Designing an antibody Fv against a DUF2344 domain-containing protein

The binder covers a surface formed by two helical segments of a DUF2344 domain-containing protein, together with a neighboring loop and strand. Charged side chains lie here among small alanines and exposed backbone. All structures and changes in binding described below come from computation, not from measurement.

Target sequence: MKRLRFQFSRGEKLKFLSHLDMMRLWPRLFRRAGIDLAYSEGFNAHPRLAVAAPLAVGWTGQAELMEVWLDSPLPADSILACLARKLPEDLTLGQGMFVNDEESSLQSQVRFAEYRVSLPLNRPSPEIEKSIIDLLGMSTLDWSHRRDDETKHYDLRSQIENISIENAGEETVSMVMLLKNDPSGSGRPEQVSLALGFKEHPLKIHRTRLVLA

Starting Fv, numbered sequentially along each chain: VH: EVQLQESGPSLVKPSQTLSLTCSVTGDSSTNRVWSWIRKFPGNKLEYMGYIVNNGLTFYHPSLKSRISITRDTSKNQYYLQLNSVTTEDTATYYCARNNDDYWGQGTSVTVSS VL: DIVLTQSPATLSVTPGDSVSLSCRASQSINNFLHWYQQKSHESPRLLIKYASESLSGIPSRFSGSGSGTDFTLSINSVETEDFGMYFCQQDLGDGLTFGGGTKLEIK

Backbone model:
């Protein structure tokens, strides 16, 4: 039995699949590629899969990470090449390798996530840049937002590593946000955009990188 | 509209390397598998191998020691190299997009001295 | 290696006849089998994917059936443009292979 870690990307045509939808899709794709996944122990056995950080519904990602446990005599690159033939449009593979089964869980290794966020250009770019400078200059930012009929309270500033403007067009601005993503908490791009003075939900949220320990 | 076109020599001497180019127009997708297939005299088809847009390759085991498939994404071109050819490599060579049914017209290659 | 055996090697028919072409796999390939047509001086053309899935632009007289090791391509009422070579192809796992082909020719 081998533990395969690999990158994948999820594009616009698949952005509305839930995490559960993706966990149902992957075993089907591996079976269509002729690769036997290992199953968990017990009565309710399920394929052994681990995702570094689930993508929210409506988000896209280009450097997502997951692991599968499988039985195959093939090298990692050959497994991934076989899998690549079976992927739907807008689901693509990056690099992969076998990892030691005794490594900690993939989820526990994540530390930061980088996002490209597209927002309506609601102010001149210098004013947006000032908002970024002001936010990054804070030591704390008491924050709350409603989630699942509960109000969550936390320090939003502590979840932000960096924010920068990537590009400003006539009607939109593109920002790069490097946010904490670890067991103690995870920064949410749409909450950071609110803190920067954007009233509307981002037009696009695209995860570009996951940073491991 | 996706179009594929093979190009390269029509005659190659034994022991040399066969080099073919597949030029692609009308496709900008990142999730594609680009294949090389050949048809021998006698109407037998052989799947030689493929390359994924991310650079992953698969080669048929019988060719693995002498085949190479590469790409230049900036030119939308895919390349086949087959080393140490013999007269048994005489065939019509096709490039194809494996996920959809798009094929080049094929290029005839004869290996003879 | 998964070997695909097509039979018959040649099938001579009159336009209007209905025919069946056979493809047998050396091991189970579930439904990971595709059918191609190749006419003289043309590139192969995909007719049926995943044993039985129809494709847009392919005449309804073509249909596929089977699973596991035994697969059939059926042509209901052969037309003059149908003469040529027919190949099955499997894509299960790392063994991409074609069958030897069936030549459909006018009687």
């Amino acid at each position: 039995m081998k533990r395969l870690r690999f990158q994948f990307s999820r594009g616009e045509k698949l952005k509305f699949l839930s995490h559960l939808d993706m966990m149902r899709l992957w075993p089907r794709l591996f079976r269509r590629a002729g690769i036997d996944l290992a199953y968990s122990e017990g009565f309710n056995a399920h394929p052994r899969l681990a995702v570094a950080a689930p993508l929210a519904v409506g988000w896209t990602g280009q450097a997502e990470l997951m692991e599968v446990w499988l039985d195959s005599p093939l090298p990692a690159d050959s497994i991934l090449a076989c899998l690549a033939r079976k992927l739907p449009e807008d689901l693509t593979l990056g690099q992969g390798m076998f990892v030691n089964d005794e490594e900690s869980s993939l989820q526990s290794q994540v530390r930061f996530a980088e996002y490209r966020v597209s927002l309506p250009l609601n102010r001149p770019s210098p004013e947006i840049e000032k908002s970024i400078i002001d936010l990054l200059g804070m030591s704390t930012l008491d924050w709350s937002h409603r989630r699942d009929d509960e109000t969550k309270h936390y320090d939003l500033r502590s979840q932000i590593e960096n924010i920068s403007i990537e590009n400003a067009g006539e009607e939109t601005v593109s920002m790069v946000m490097l946010l904490k993503n670890d067991p103690s908490g995870s920064g949410r791009p749409e909450q950071v955009s609110l803190a920067l003075g954007f009233k509307e939900h981002p037009l696009k949220i695209h995860r570009t990188r996951l940073v491991l320990a | 509209e996706v179009q594929l076109q093979e190009s390269g020599p029509s005659l190659v001497k034994p022991s040399q390397t066969l080099s073919l180019t597949c030029s692609v127009t009308g496709d900008s997708s990142t999730n594609r598998v680009w294949s090389w297939i050949r048809k021998f005299p006698g109407n037998k088809l052989e799947y030689m191998g493929y390359i994924v847009n991310n650079g992953l390759t698969f080669y048929h085991p019988s060719l693995k020691s002498r085949i190479s498939i590469t790409r230049d994404t900036s030119k939308n071109q895919y390349y086949l190299q087959l080393n140490s050819v013999t007269t048994e490599d005489t065939a019509t060579y096709y490039c194809a997009r494996n996920n959809d049914d798009y094929w080049g017209q094929g290029t005839s290659v004869t290996v003879s001295s | 290696d998964i070997v695909l055996t097509q039979s018959p090697a040649t099938l001579s028919v009159t336009p209007g006849d209905s025919v069946s072409l056979s493809c047998r796999a050396s091991q189970s390939i579930n439904n990971f089998l595709h059918w191609y047509q190749q006419k003289s001086h043309e590139s192969p053309r995909l007719l049926i994917k995943y044993a039985s899935e129809s494709l847009s632009g392919i005449p309804s007289r073509f249909s596929g059936s089977g699973s596991g090791t035994d697969f059939t391509l059926s042509i209901n009422s052969v037309e003059t443009e149908d003469f040529g070579m027919y190949f099955c192809q499997q894509d299960l796992g790392d063994g991409l292979t074609f069958g030897g082909g069936t030549k459909l020719e006018i009687k």

At the outset, the heavy chain lies against target D77 to R85 and reaches across to P88 through L93. The light chain meets target R32, L74, R85 and K86. Each mutant is made from the best design so far and compared with it.

Carrying heavy-chain L56V, the binder forms a predicted interaction with the target that is stronger than that of the starting design. In CDR-H2, the leucine rests against target D77, L80 and A81, while the shorter valine reaches only D77. Heavy-chain V52 now meets A81, heavy-chain N54 shifts from the L93 backbone to G94, and light-chain F32 meets target A33. Heavy-chain Y50 loses its hydrogen bond to the A81 backbone, and light-chain D94 leaves L74. The smaller side chain may let the loops settle more comfortably around the helix. The mutation is kept.

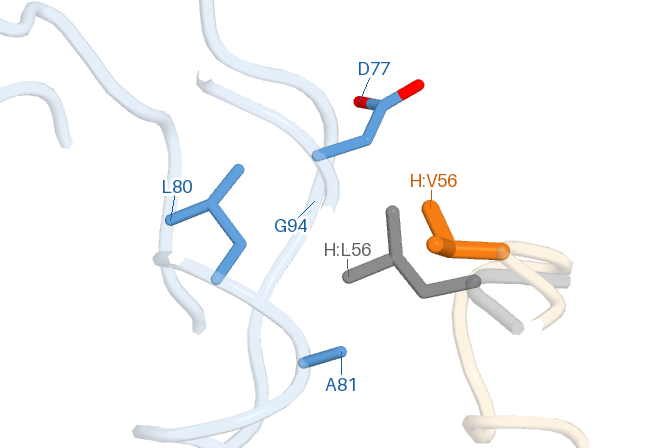
Heavy-chain L56V near target D77, L80, A81 and G94, with the old side chain gray, the new one orange and target residues blue. In every panel, a dashed line is a polar contact in that particular model; a bond that most other predictions lack is treated as absent in the text.

Once light-chain D94L is introduced, the modelled interaction weakens sharply. In the best design so far, this CDR-L3 aspartate touches target S78 and hydrogen-bonds to it. Leucine is similar in size but cannot accept that bond, which may explain why the mutant has no reliable placement on the target. D94 stays.

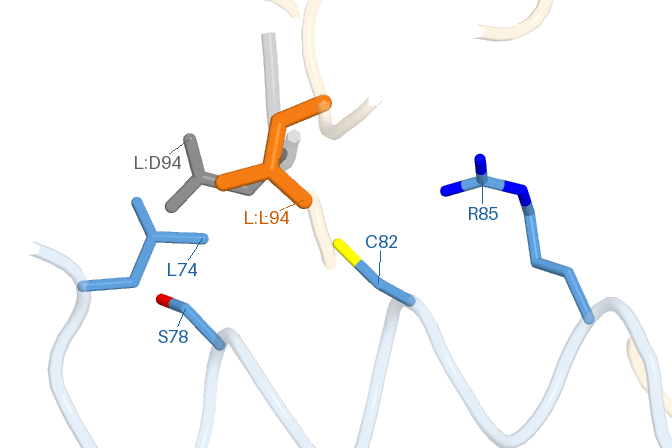
Light-chain D94L with target L74, S78, C82 and R85.

With light-chain N31D, the predicted association seems to deteriorate greatly. The mutation adds a negative charge to CDR-L1 and leaves the binding geometry uncertain. Because the asparagine has no lasting contact with the target, the contacts do not explain the result. The mutant is set aside.

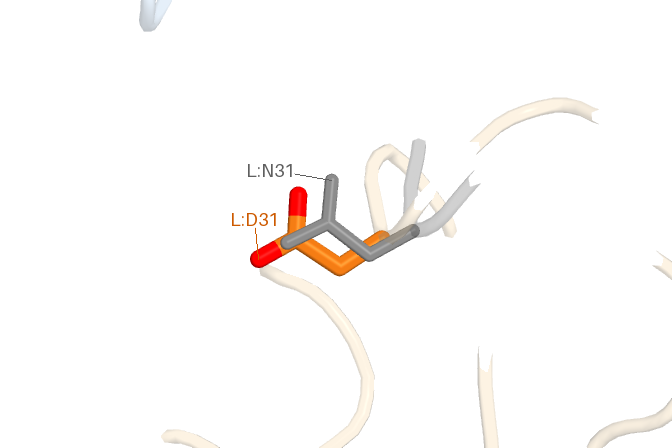
Light-chain N31D, overlaid on the earlier design's pose, with no target residue near enough to draw.

Light-chain Y50F probably impairs binding severely, according to the prediction. This CDR-L2 tyrosine lies against target R32 and K86, hydrogen-bonding to the backbone of R32 and to K86. Phenylalanine keeps the ring without the hydroxyl, and no dependable complex emerges. A wholly nonpolar side chain may be a poor neighbor for these basic residues, and the tyrosine is retained.

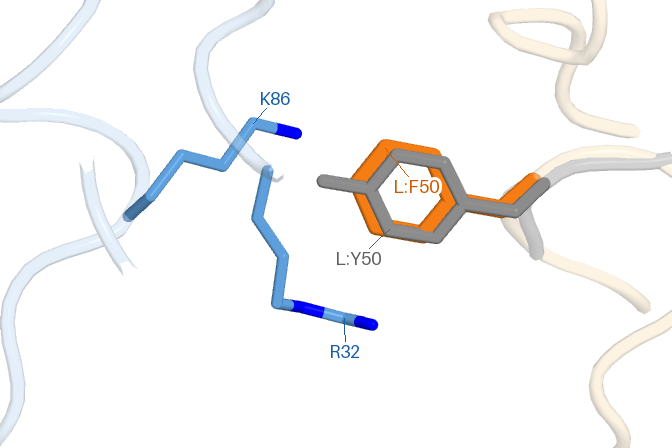
Light-chain Y50F, overlaid on the earlier design's pose, beside target R32 and K86.

Carrying heavy-chain N54D, the binder is predicted to interact far more weakly than the best design so far. The CDR-H2 asparagine hydrogen-bonds to the backbone of target G94, and its own backbone bonds to Q95. The mutant cannot be placed with confidence. Aspartate has nearly the same shape, so the likely trouble is a negative charge pressed against the strand's backbone carbonyls. The mutation is dropped.

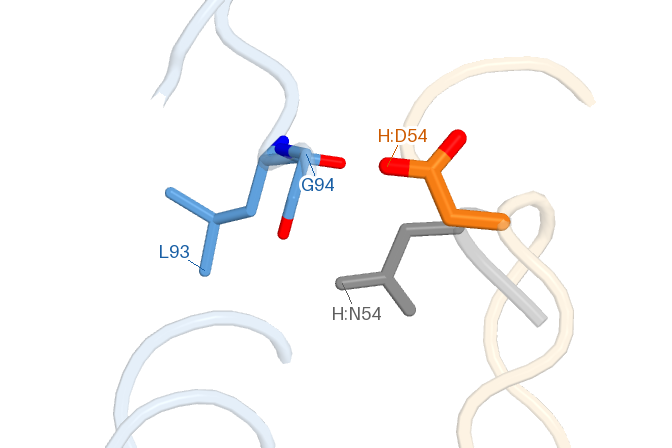
Heavy-chain N54D, overlaid on the earlier design's pose, beside target L93 and G94.

Once heavy-chain Y50F is introduced, the computed interaction weakens drastically. This CDR-H2 tyrosine covers target A81 and R85 and forms a hydrogen bond with R85. Without the hydroxyl, the binder finds no well-defined position, suggesting that the ring alone is an inadequate partner for the arginine. The tyrosine stays.

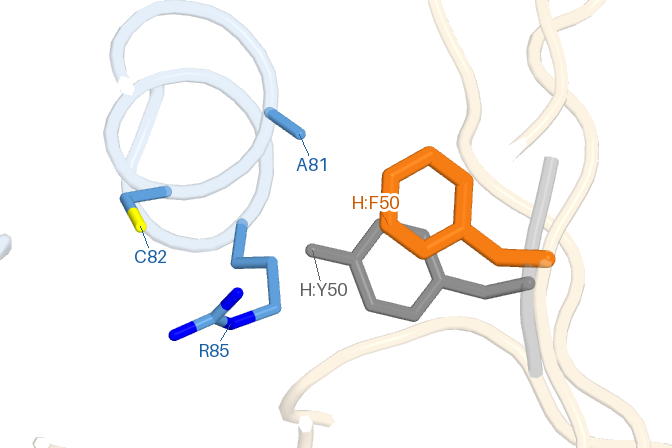
Heavy-chain Y50F, overlaid on the earlier design's pose, with target A81, C82 and R85.

With heavy-chain V52I + light-chain N31D + light-chain G95H, the predicted association seems to improve greatly. In CDR-H2, the isoleucine meets target A81 and A84 as the valine does, and its extra carbon may fill the space over these small residues better. Neither light-chain position holds a steady target contact before or after. Elsewhere, heavy-chain N99 in CDR-H3 gains a hydrogen bond to the A84 backbone. No single mutation can be credited, and N31D, so unfavorable alone, evidently depends on its context. All three are carried forward.

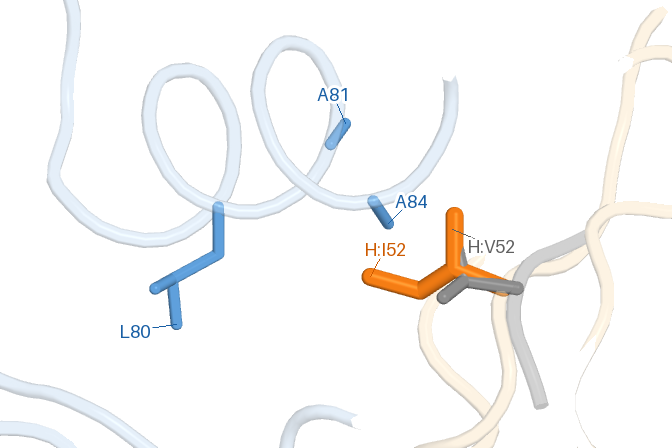
Heavy-chain V52I with target L80, A81 and A84.

Heavy-chain N54V probably makes no difference to predicted binding. Valine gives up the hydrogen bonds to target G94 and Q95 but lies against both residues. Nonpolar contact can apparently stand in for those bonds, which supports charge as the problem with N54D, although that mutant was made in an earlier background. With nothing gained, N54 remains.

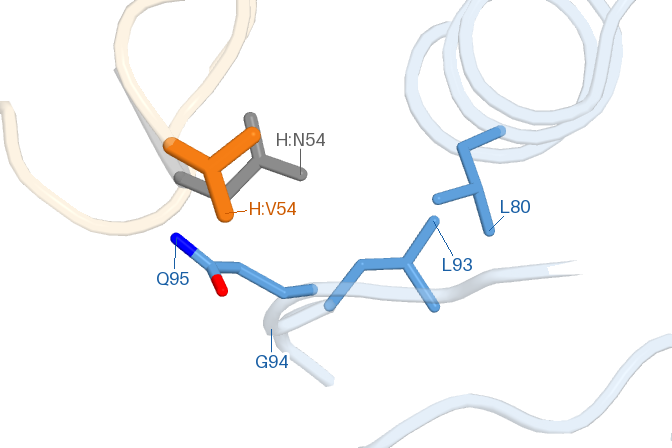
Heavy-chain N54V with target L80, L93, G94 and Q95.

Carrying heavy-chain F58I, the binder forms a modelled interaction that is stronger than that of the best design so far. The phenylalanine, in CDR-H2, spreads over target D77, S78 and A81, whereas isoleucine touches only A81. A compact aliphatic group may suit the alanine while sparing the polar D77 and S78 a bulky nonpolar neighbor. As with L56V, a smaller footprint accompanies a better prediction. The mutation is adopted.

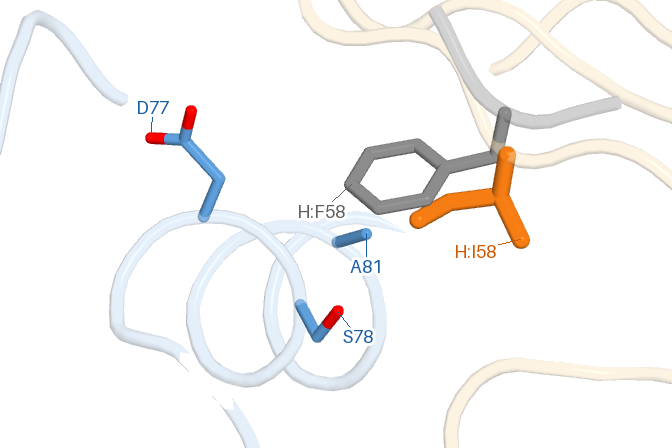
Heavy-chain F58I with target D77, S78 and A81.

Once heavy-chain Y50W is introduced, the predicted interaction weakens. Tryptophan still covers target A81 and R85 but makes no hydrogen bond to R85, which bonds to heavy-chain Y47 instead. Heavy-chain N99 loses its bond to A84, and light-chain F32 separates from target R32 and A33. The larger ring may disturb the fit of both chains. Since both replacements tried here lack the hydroxyl, that group appears important, and Y50 is kept.

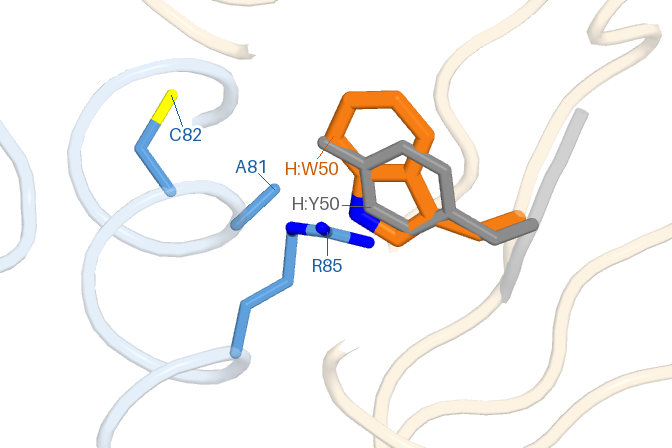
Heavy-chain Y50W with target A81, C82 and R85.

With heavy-chain N98T, the computed association seems to hold. This CDR-H3 asparagine only grazes target R85, and threonine makes no persistent contact. So marginal a contact presumably contributes little, and the mutation is not taken up.

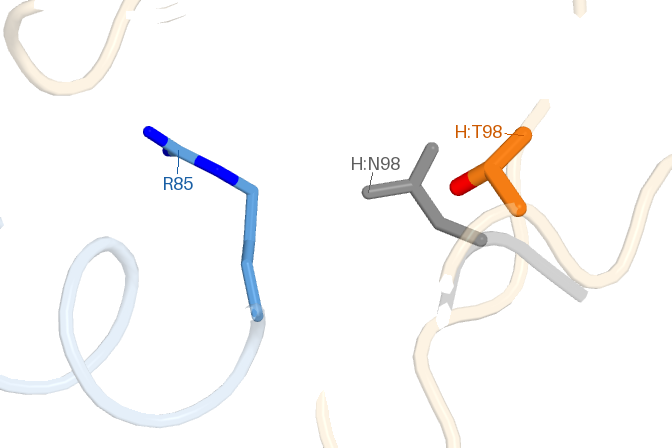
Heavy-chain N98T near target R85.

Light-chain L92I probably leaves binding about the same in the model. The CDR-L3 leucine brushes target G34, and isoleucine brushes A33 and G34. At this edge of the interface, the branching of the side chain seems to matter little. L92 stays.

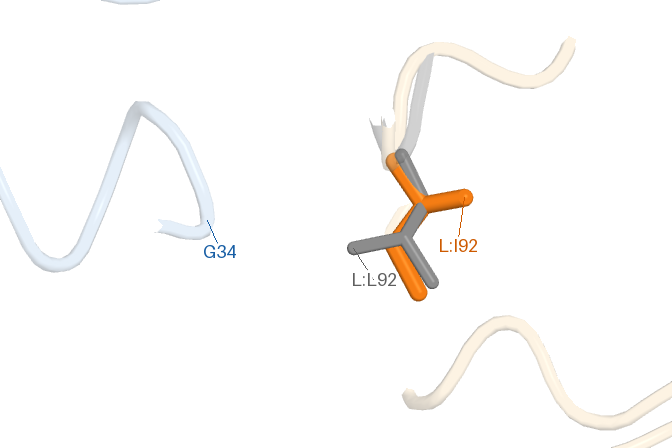
Light-chain L92I near target G34.

Carrying light-chain D91T, the binder forms a predicted interaction far weaker than that of the best design so far. The CDR-L3 aspartate makes a salt bridge with target K86, while its backbone hydrogen-bonds to R85. The threonine mutant has no trustworthy bound arrangement. Threonine retains the backbone groups but lacks the charge, so loss of the salt bridge is the likely cause. D91 is retained.

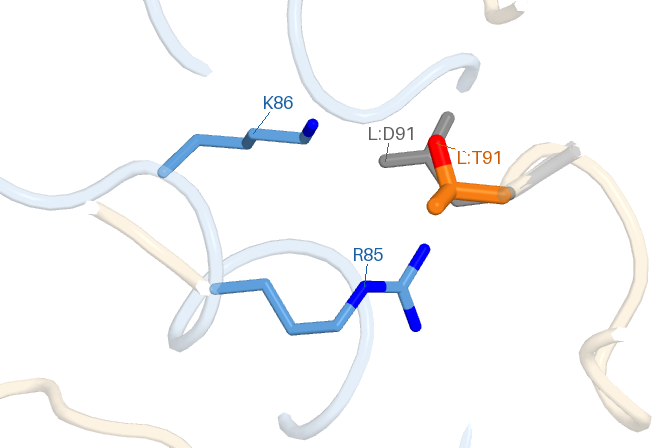
Light-chain D91T, overlaid on the earlier design's pose, with target R85 and K86.

Once light-chain Y50E is introduced, the modelled interaction persists essentially unaltered. The tyrosine's hydrogen bonds to target R32 and K86 disappear, and glutamate only just reaches K86. Light-chain E53 loses its salt bridge with target R32, but light-chain K49 also no longer sits near that like charge. These changes may offset one another, and an acid may suit the basic surroundings. Set beside Y50F in the earlier background, this suggests that polarity matters more here than the ring. The tyrosine remains.

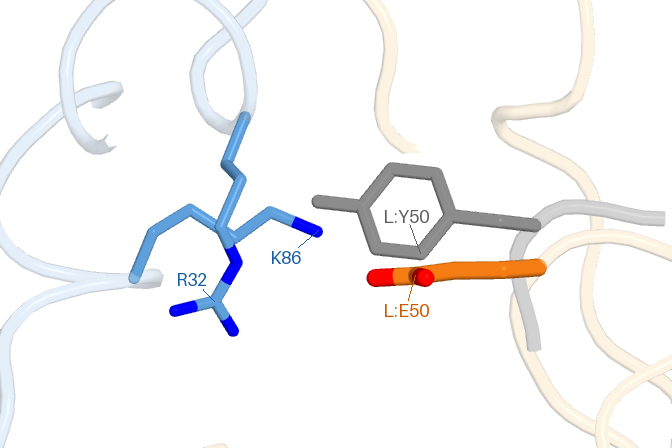
Light-chain Y50E with target R32 and K86.

The best design overall combines heavy-chain V52I + L56V + F58I with light-chain N31D + G95H. It is predicted to bind far better than the starting Fv, with a confidently modelled interface.

Final sequences: VH: EVQLQESGPSLVKPSQTLSLTCSVTGDSSTNRVWSWIRKFPGNKLEYMGYIINNGVTIYHPSLKSRISITRDTSKNQYYLQLNSVTTEDTATYYCARNNDDYWGQGTSVTVSS VL: DIVLTQSPATLSVTPGDSVSLSCRASQSINDFLHWYQQKSHESPRLLIKYASESLSGIPSRFSGSGSGTDFTLSINSVETEDFGMYFCQQDLGDHLTFGGGTKLEIK

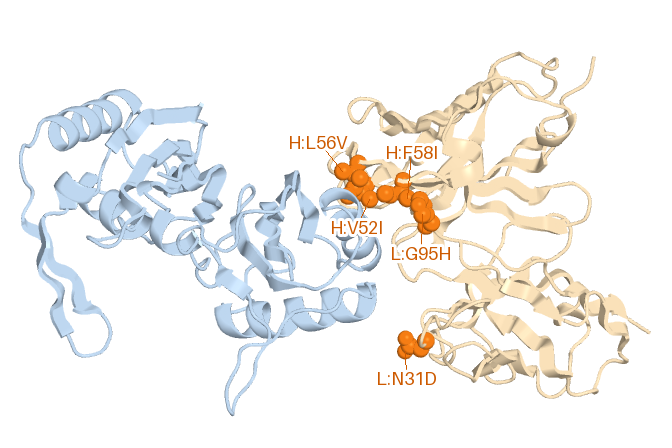
The final complex, with the target pale blue, the binder pale orange and side chains that differ from the start shown as orange spheres.

The predictions favor a binder that gives polar partners to target R85, K86 and S78: tyrosine at heavy-chain 50, and aspartate at light-chain 91 and 94, respectively. Light-chain 50, beside target R32 and K86, accepts tyrosine or glutamate. Over the helix face at target D77, A81 and A84, the favored side chains are compact and aliphatic: valine at heavy-chain 56 and isoleucine at 58, with isoleucine at 52 supported only as part of a combination. Heavy-chain 54, against the target strand, takes a neutral residue such as asparagine or valine, while heavy-chain 98 and light-chain 92 tolerate the conservative changes tried.

The predictions disfavor phenylalanine at position 50 of either chain, tryptophan at heavy-chain 50, a negative charge at heavy-chain 54, and loss of the aspartate at light-chain 91 or 94. Light-chain D31 is supported only in the company of heavy-chain I52 and light-chain H95.